Q: What surface of the target does the binder cover?

A: The target is the omega subunit of DNA-directed RNA polymerase from an Actinomycetota bacterium. The binder, a nanobody, covers a helical face, the neighbouring loops and a short strand near the C-terminus. Nothing here is measured in a lab: structures and outcomes alike are computed predictions.

Q: Take these sequences, numbered sequentially along each chain rather than by an antibody scheme.

Target: MSEKLEGIVSPSIDNLLNVVPSKYELVMVASKRARQINEYYSSLQDGSLFNNVGPLVDAYPEEKPLTIALKEIDQSKLQVTPAE

Starting nanobody: QVQLVETGGGLVQPGGSLRLSCAASGFNISERSIGWARQVPGKGLEWVSYILDPYIVAYQDSVKGRFTISRDNAKSTVYLQMNSLKPEDTAVYYCATGFGPGGKPGPGSSWGQGTQVTVSS

The two are predicted to dock like this:
Amino acid sequence: MSEKLEGIVSPSIDNLLNVVPSKYELVMVASKRARQINEYYSSLQDGSLFNNVGPLVDAYPEEKPLTIALKEIDQSKLQVTPAE
Amino acid sequence: QVQLVETGGGLVQPGGSLRLSCAASGFNISERSIGWARQVPGKGLEWVSYILDPYIVAYQDSVKGRFTISRDNAKSTVYLQMNSLKPEDTAVYYCATGFGPGGKPGPGSSWGQGTQVTVSS
């Protein structure tokens, strides 16, 4: 039996807090990325051109944008920077 | 008309540093995601780092801790500071907008001609 999982389950909140220690920052980052991913998919569907970045991790067709954003955070693809 | 021009590449020894610059025109860099991808010899294009919004940046695992992305909105310029360079960082580095899944080109993507970075003894 393969040790690989055939899908990515949603990361646990405890693991996400190791990457982004503030619950409020975690919600903010996840929400912003989910919106960007959703807008990327919407632009593909209607043929619009815009400059959003799609998923930075492997994603399955049925995954919700929020789940994809949480995977990006869990895989440490994202960092929060101070406001300028 | 969106234009992106990369500069700052060159030949460096392992452990060295380079700073890449991307001069952007035709749009406001503070309003869009912008970043860097690289074409590694013998491999496909891979994303390196993006500024996703004023508070969120992304780094690929292989460069995290060594590379720092930044921007100067007044100069319409994005920078990639590359420290502790390794031979596997050898690539043509592109500044770009509009990436799709896995950092691949998407609808409306724009990018420059690229700048060569070579890390060799």

With this nanobody as the baseline, what do Tyr50→Trp in CDR2 and Ser109→Trp in CDR3 do?

A: Predicted affinity is higher, and both mutations enter the baseline. Position 50 trades contact with target Leu56 for Val53. Ser109 has no steady partner, whereas Trp109 rests against target Phe50. The large rings plausibly bury more hydrophobic surface, though either could be responsible. Binder Gly102 loses a backbone hydrogen bond to target Pro55.

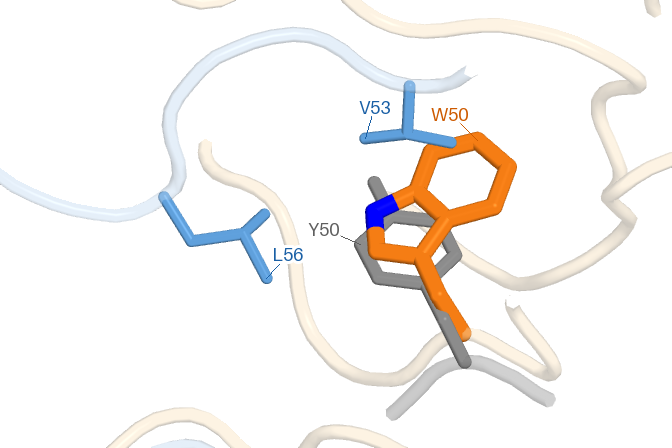
Tyr50→Trp beside target Val53 and Leu56, with the old side chain gray, the new one orange and target residues blue. Here and below, any dashes link polar atoms that lie close in one sampled model; a bond that most other predictions lack is treated as absent in the text.

Q: What about Trp50→Asn with Ile56→Arg, both in CDR2?

A: This candidate is predicted to bind far worse, with no reliable placement. In the baseline, Trp50 covers target Val53, and Ile56 nestles among target Val29, Lys32 and Leu78. Both hydrophobic contacts are at risk, and arginine would bring positive charge close to that lysine.

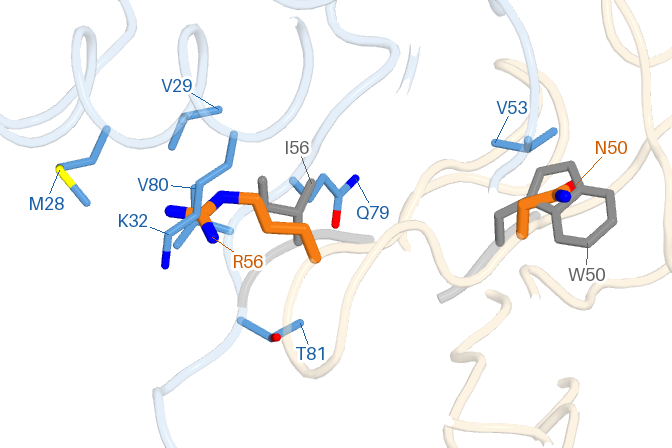
Ile56→Arg and Trp50→Asn, with target residues including Val29, Lys32 and Val53.

Q: And Tyr59→Asn in CDR2 with Gly100→Leu in CDR3?

A: The pair is predicted to be harmful. Asn59 keeps the backbone bond to target Lys77 and hydrogen-bonds to Gln79 instead of lying against it. Leu100 reaches target Tyr40 and Phe50, but its neighbours lose contacts, including binder Phe99's backbone bond to target Gly54. Replacing the flexible glycine may distort the loop.

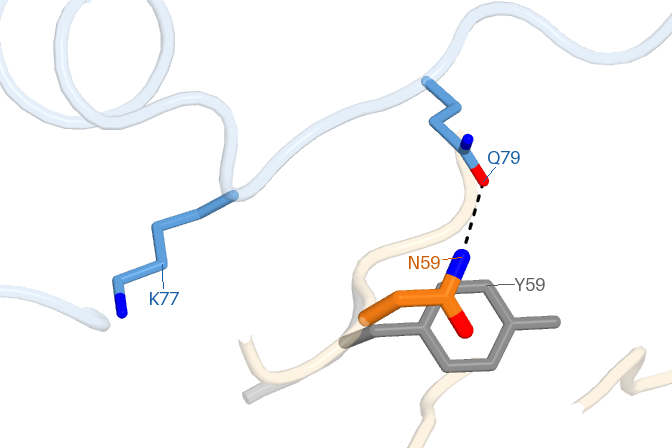
Tyr59→Asn with target Lys77 and Gln79.

Q: How do Trp50→Ala and Ile56→Asn fare?

A: Predicted affinity is much lower. Ala50 only grazes target Val53, and Asn56 gives up isoleucine's snug fit for faint contacts with target Lys32, Gln79 and Thr81. The nanobody shifts, and new CDR3 contacts with target Pro55 and Leu44 apparently cannot repay the lost hydrophobic burial.

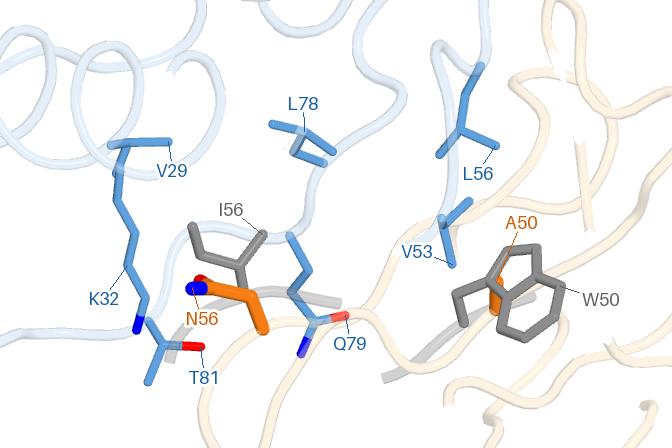
Ile56→Asn and Trp50→Ala, with target residues including Val29, Lys32, Val53 and Leu78.

Q: What happens with Tyr55→Arg and Ile56→Pro, adjacent in CDR2?

A: The candidate is predicted to bind worse. Tyr55 holds target Thr81 through its backbone; Arg55 also bonds to Thr81, and adds a salt bridge to target Glu25 and contact with Ala83. Pro56 keeps target Val29 and Leu78 but loses Lys32, while binder Val57 loses side-chain contact with target Gln79. Proline's rigidity may outweigh what arginine offers.

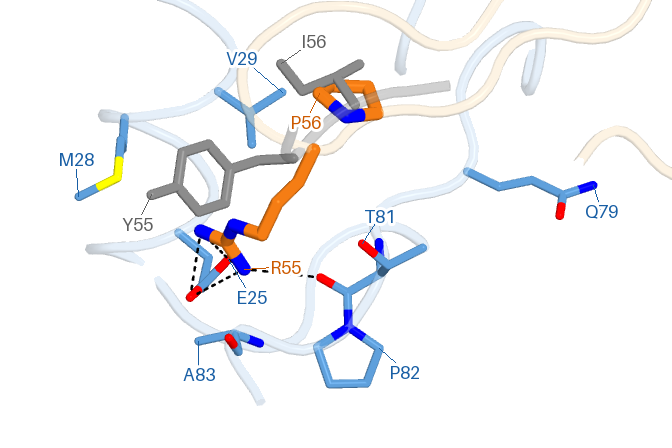
Tyr55→Arg and Ile56→Pro, with target residues including Glu25, Val29, Thr81 and Ala83.

Q: What of Ala58→Glu in CDR2 with Phe99→Met in CDR3?

A: They are predicted to be very harmful, leaving the binding position uncertain. Ala58 sits close to target Leu56, Lys77 and Leu78, where a larger, charged group may not fit. Phe99 bonds to target Gly54 through its backbone, which methionine could also do, so that contact alone explains little.

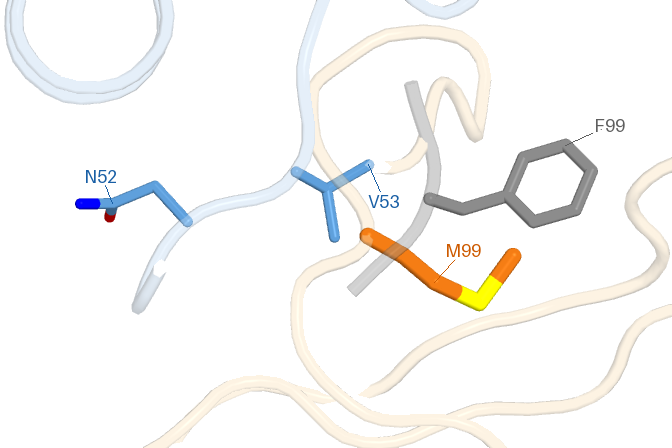
Phe99→Met near target Asn52 and Val53, with the candidate laid onto the earlier design's pose.

Q: And Leu52→Tyr in CDR2 with Trp109→Gln?

A: Predicted affinity is far lower, and no dependable complex emerges. Leu52 fits against target Arg33 and Val53, a space tyrosine may overfill. Glutamine also removes the ring that meets target Phe50.

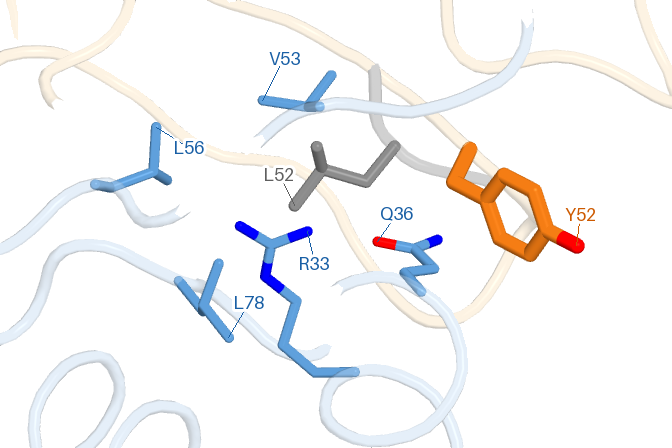
Leu52→Tyr, with target residues including Arg33, Gln36 and Val53.

Q: How about Pro54→Val in CDR2 with Tyr59→Trp?

A: This candidate is predicted to bind worse. Pro54 only brushes target Thr81 and Pro82, whereas Val54's backbone bonds to Thr81. Trp59 keeps the backbone bond to target Lys77 and swaps close contact with Gln79 for a hydrogen bond. Binder Val57 again loses side-chain contact with Gln79, so the added bonds may come with a poorer fit.

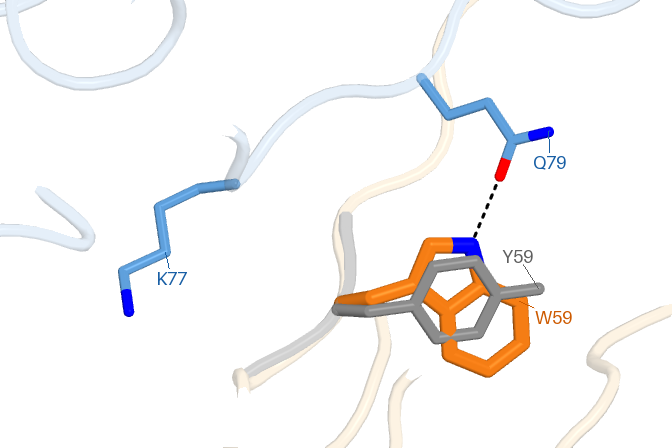
Tyr59→Trp with target Lys77 and Gln79.

Q: What do Ile56→Ala and Tyr59→Phe do?

A: Predicted affinity is lower. Phe59 preserves tyrosine's contacts, so suspicion falls on Ala56, which gains a backbone bond to target Thr81 but no longer fills the space among Val29, Lys32 and Leu78. Binder Leu52 also loses target Arg33, although Trp109 gains a bond to target Phe50's backbone.

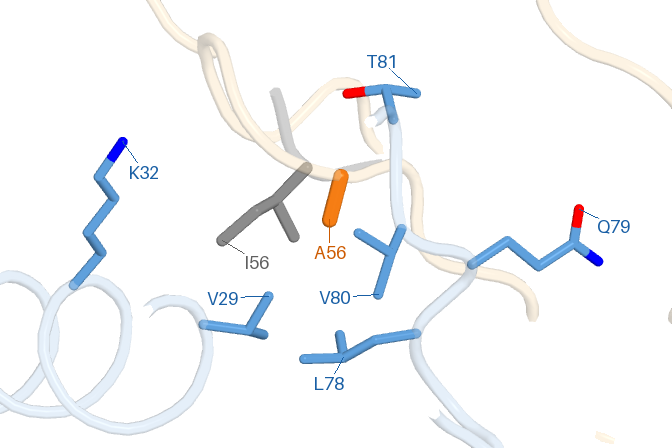
Ile56→Ala, with target residues including Val29, Lys32, Leu78 and Thr81.

Q: And Tyr55→Asn with Ile56→Gln?

A: The combination is predicted to be harmful. Asn55 retains the backbone pairing with target Thr81 and adds another bond to it. Gln56 merely skims the residues isoleucine holds closely, suggesting that a polar amide suits this largely hydrophobic patch poorly.

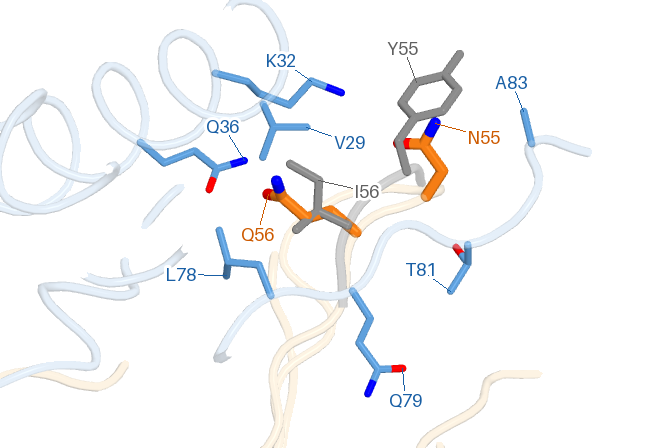
Tyr55→Asn and Ile56→Gln, with target residues including Val29, Lys32, Leu78 and Thr81.

Q: What about Ser33→Ala in CDR1 with Ile56→Val?

A: The candidate is predicted to bind much worse and cannot be placed reliably. Ser33 lies lightly against target Asn51, Asn52 and Val53, and valine is just one carbon short of isoleucine. The contacts do not explain so large a drop, especially as the candidate with Ala56 suffers less.

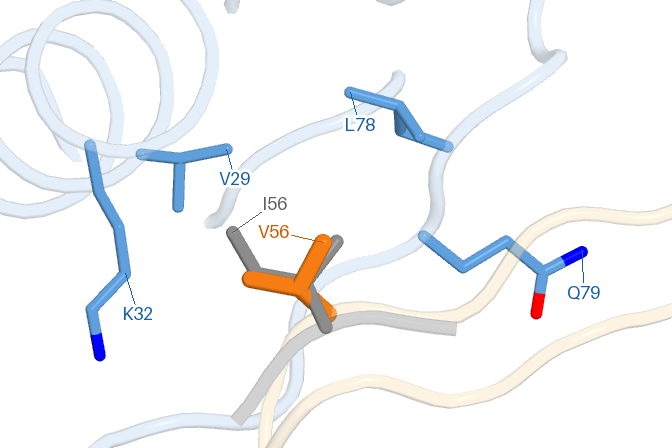
Ile56→Val with target Val29, Lys32, Leu78 and Gln79.

Q: How does Leu52→Tyr fare alongside Ala58→Gly?

A: Predicted affinity is far lower, with no trustworthy arrangement. Tyrosine may crowd target Arg33 and Val53, while glycine removes a lightly contacting methyl group and could loosen the binder's strand. Both Tyr52 candidates do badly, but neither isolates that mutation.

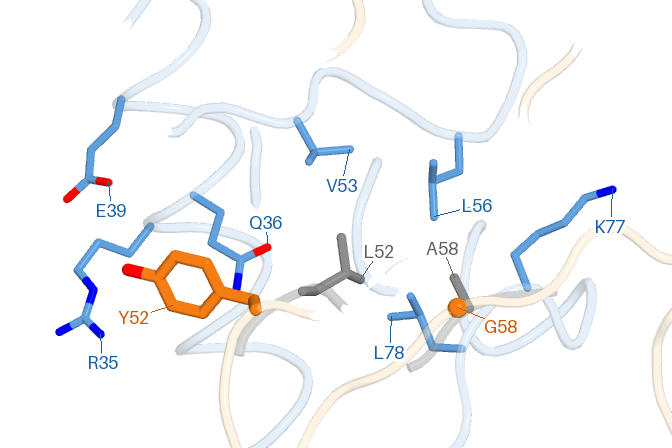
Leu52→Tyr and Ala58→Gly, with target residues including Gln36, Val53, Leu56 and Leu78.

Q: And Leu52→Glu with Gly108→Ser in CDR3?

A: These are predicted to be very harmful, and the placement is uncertain. Gly108 has only a glancing contact with target Leu49. Glutamate might seem a match for target Arg33, but it would put a charge against Val53, where leucine offers a nonpolar surface.

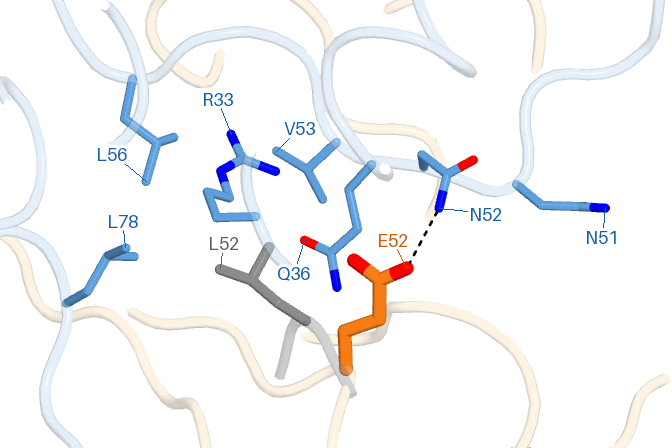
Leu52→Glu, with target residues including Arg33, Gln36 and Val53.

Q: What happens with Tyr55→Arg and Tyr59→His?

A: The candidate is predicted to bind better and becomes the baseline. Arg55 keeps the backbone pairing with target Thr81, adds further bonds to it, forms a salt bridge with Glu25 and lies against Met28 and Ala83. His59 keeps the bond to target Lys77 but loses Gln79. Elsewhere, binder Asp53 meets target Lys32, and Trp109 bonds to target Phe50's backbone. Arginine is the likelier contributor, which would point to Pro56 as the earlier problem.

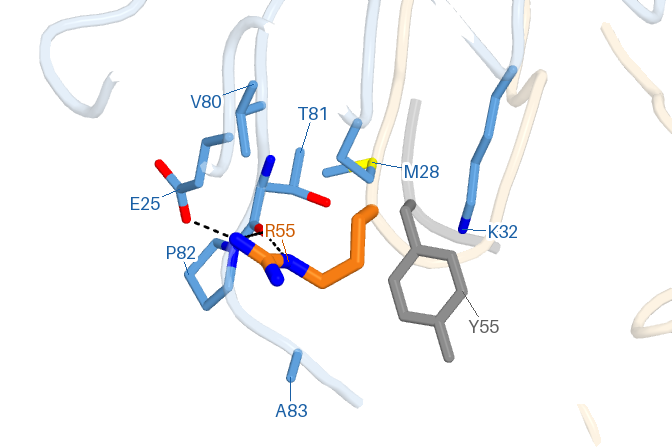
Tyr55→Arg, with target residues including Glu25, Met28, Thr81 and Ala83.

Q: What of Ser33→Pro with Val57→Thr in CDR2?

A: The pair is predicted to be harmless but no gain, so the baseline stays. Pro33 firms up serine's light contact with target Val53. Thr57 keeps the backbone pairing with target Gln79, trading valine's nonpolar contacts with Gln79 and Thr81 for a hydrogen bond to Gln79. Other contacts come and go, including a lost salt bridge from binder Arg71 to target Glu84, and the effects may cancel.

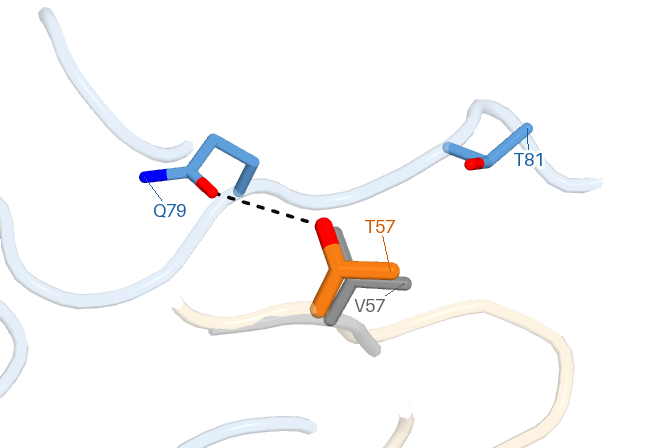
Val57→Thr with target Gln79 and Thr81.

Q: And Arg55→Gln with Pro101→Asn in CDR3?

A: Predicted affinity is about the same, and neither is kept. Gln55 loses target Glu25 but retains Met28, Ala83 and the Thr81 pairing, and bonds to Lys32. Asn101 leaves target Tyr40 for Ala59's backbone. CDR3 gains contacts with target Pro55 and Leu44 as Trp109 loses Tyr40 and Phe50. The salt bridge thus seems replaceable, at least in this combination.

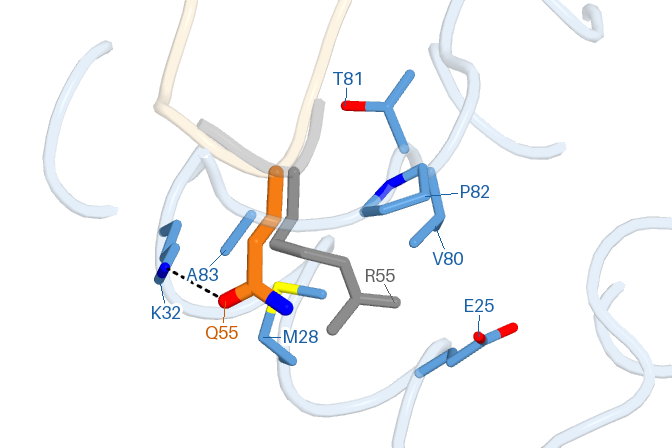
Arg55→Gln, with target residues including Glu25, Met28, Lys32 and Thr81.

Q: How do Ser33→Pro and Lys104→Arg in CDR3 fare?

A: Predicted affinity is higher, and both join the baseline. Pro33 again settles against target Val53, this time with binder Val57 intact. Neither residue at 104 has a steady target contact, so proline is the more evident explanation, though an indirect effect of arginine remains possible.

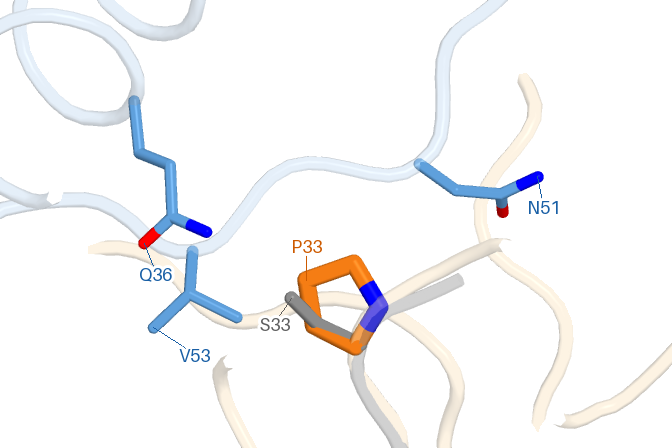
Ser33→Pro with target Gln36, Asn51 and Val53.

Q: Which design is best overall?

A: That last candidate, which is predicted to bind far better than the start and has a confidently modelled interface. It carries Ser33→Pro, Tyr50→Trp, Tyr55→Arg, Tyr59→His, Lys104→Arg and Ser109→Trp.

Final nanobody: QVQLVETGGGLVQPGGSLRLSCAASGFNISERPIGWARQVPGKGLEWVSWILDPRIVAHQDSVKGRFTISRDNAKSTVYLQMNSLKPEDTAVYYCATGFGPGGRPGPGWSWGQGTQVTVSS

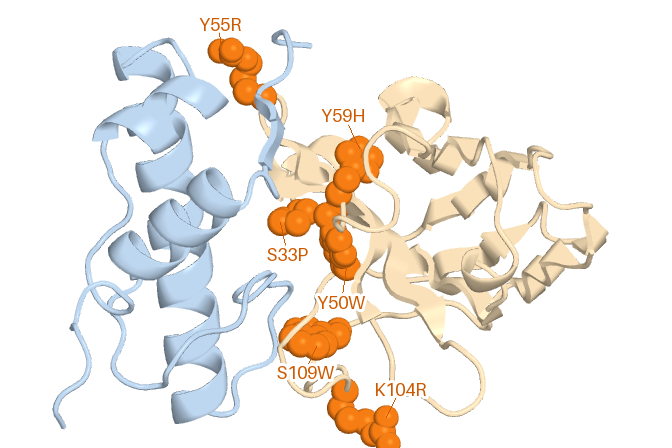
The whole final complex, with the target pale blue, the binder pale orange and side chains that differ from the start as orange spheres.

Q: What does this target want from a binder?

A: The predictions favor a CDR2 strand whose backbone at 55, 57 and 59 pairs with target Thr81, Gln79 and Lys77, anchored by well-fitting hydrophobic side chains. Ile56 fills the patch at target Val29, Lys32 and Leu78, while Leu52, Trp50 and Pro33 surround target Val53. Position 55 suits a long polar side chain that can lie along target Met28, with arginine also reaching Glu25. In CDR3, the favored design has Trp109 beside target Tyr40 and Phe50, and framework Asp61 and Arg71 add salt bridges to target Lys77 and Glu84.

The predictions argue against shrinking Trp50, putting bulk or charge at 52, changing Ala58 or replacing Ile56, although mutations always come in pairs and individual blame is inferred. Extra hydrogen bonds generally do not appear to repay a lost hydrophobic fit.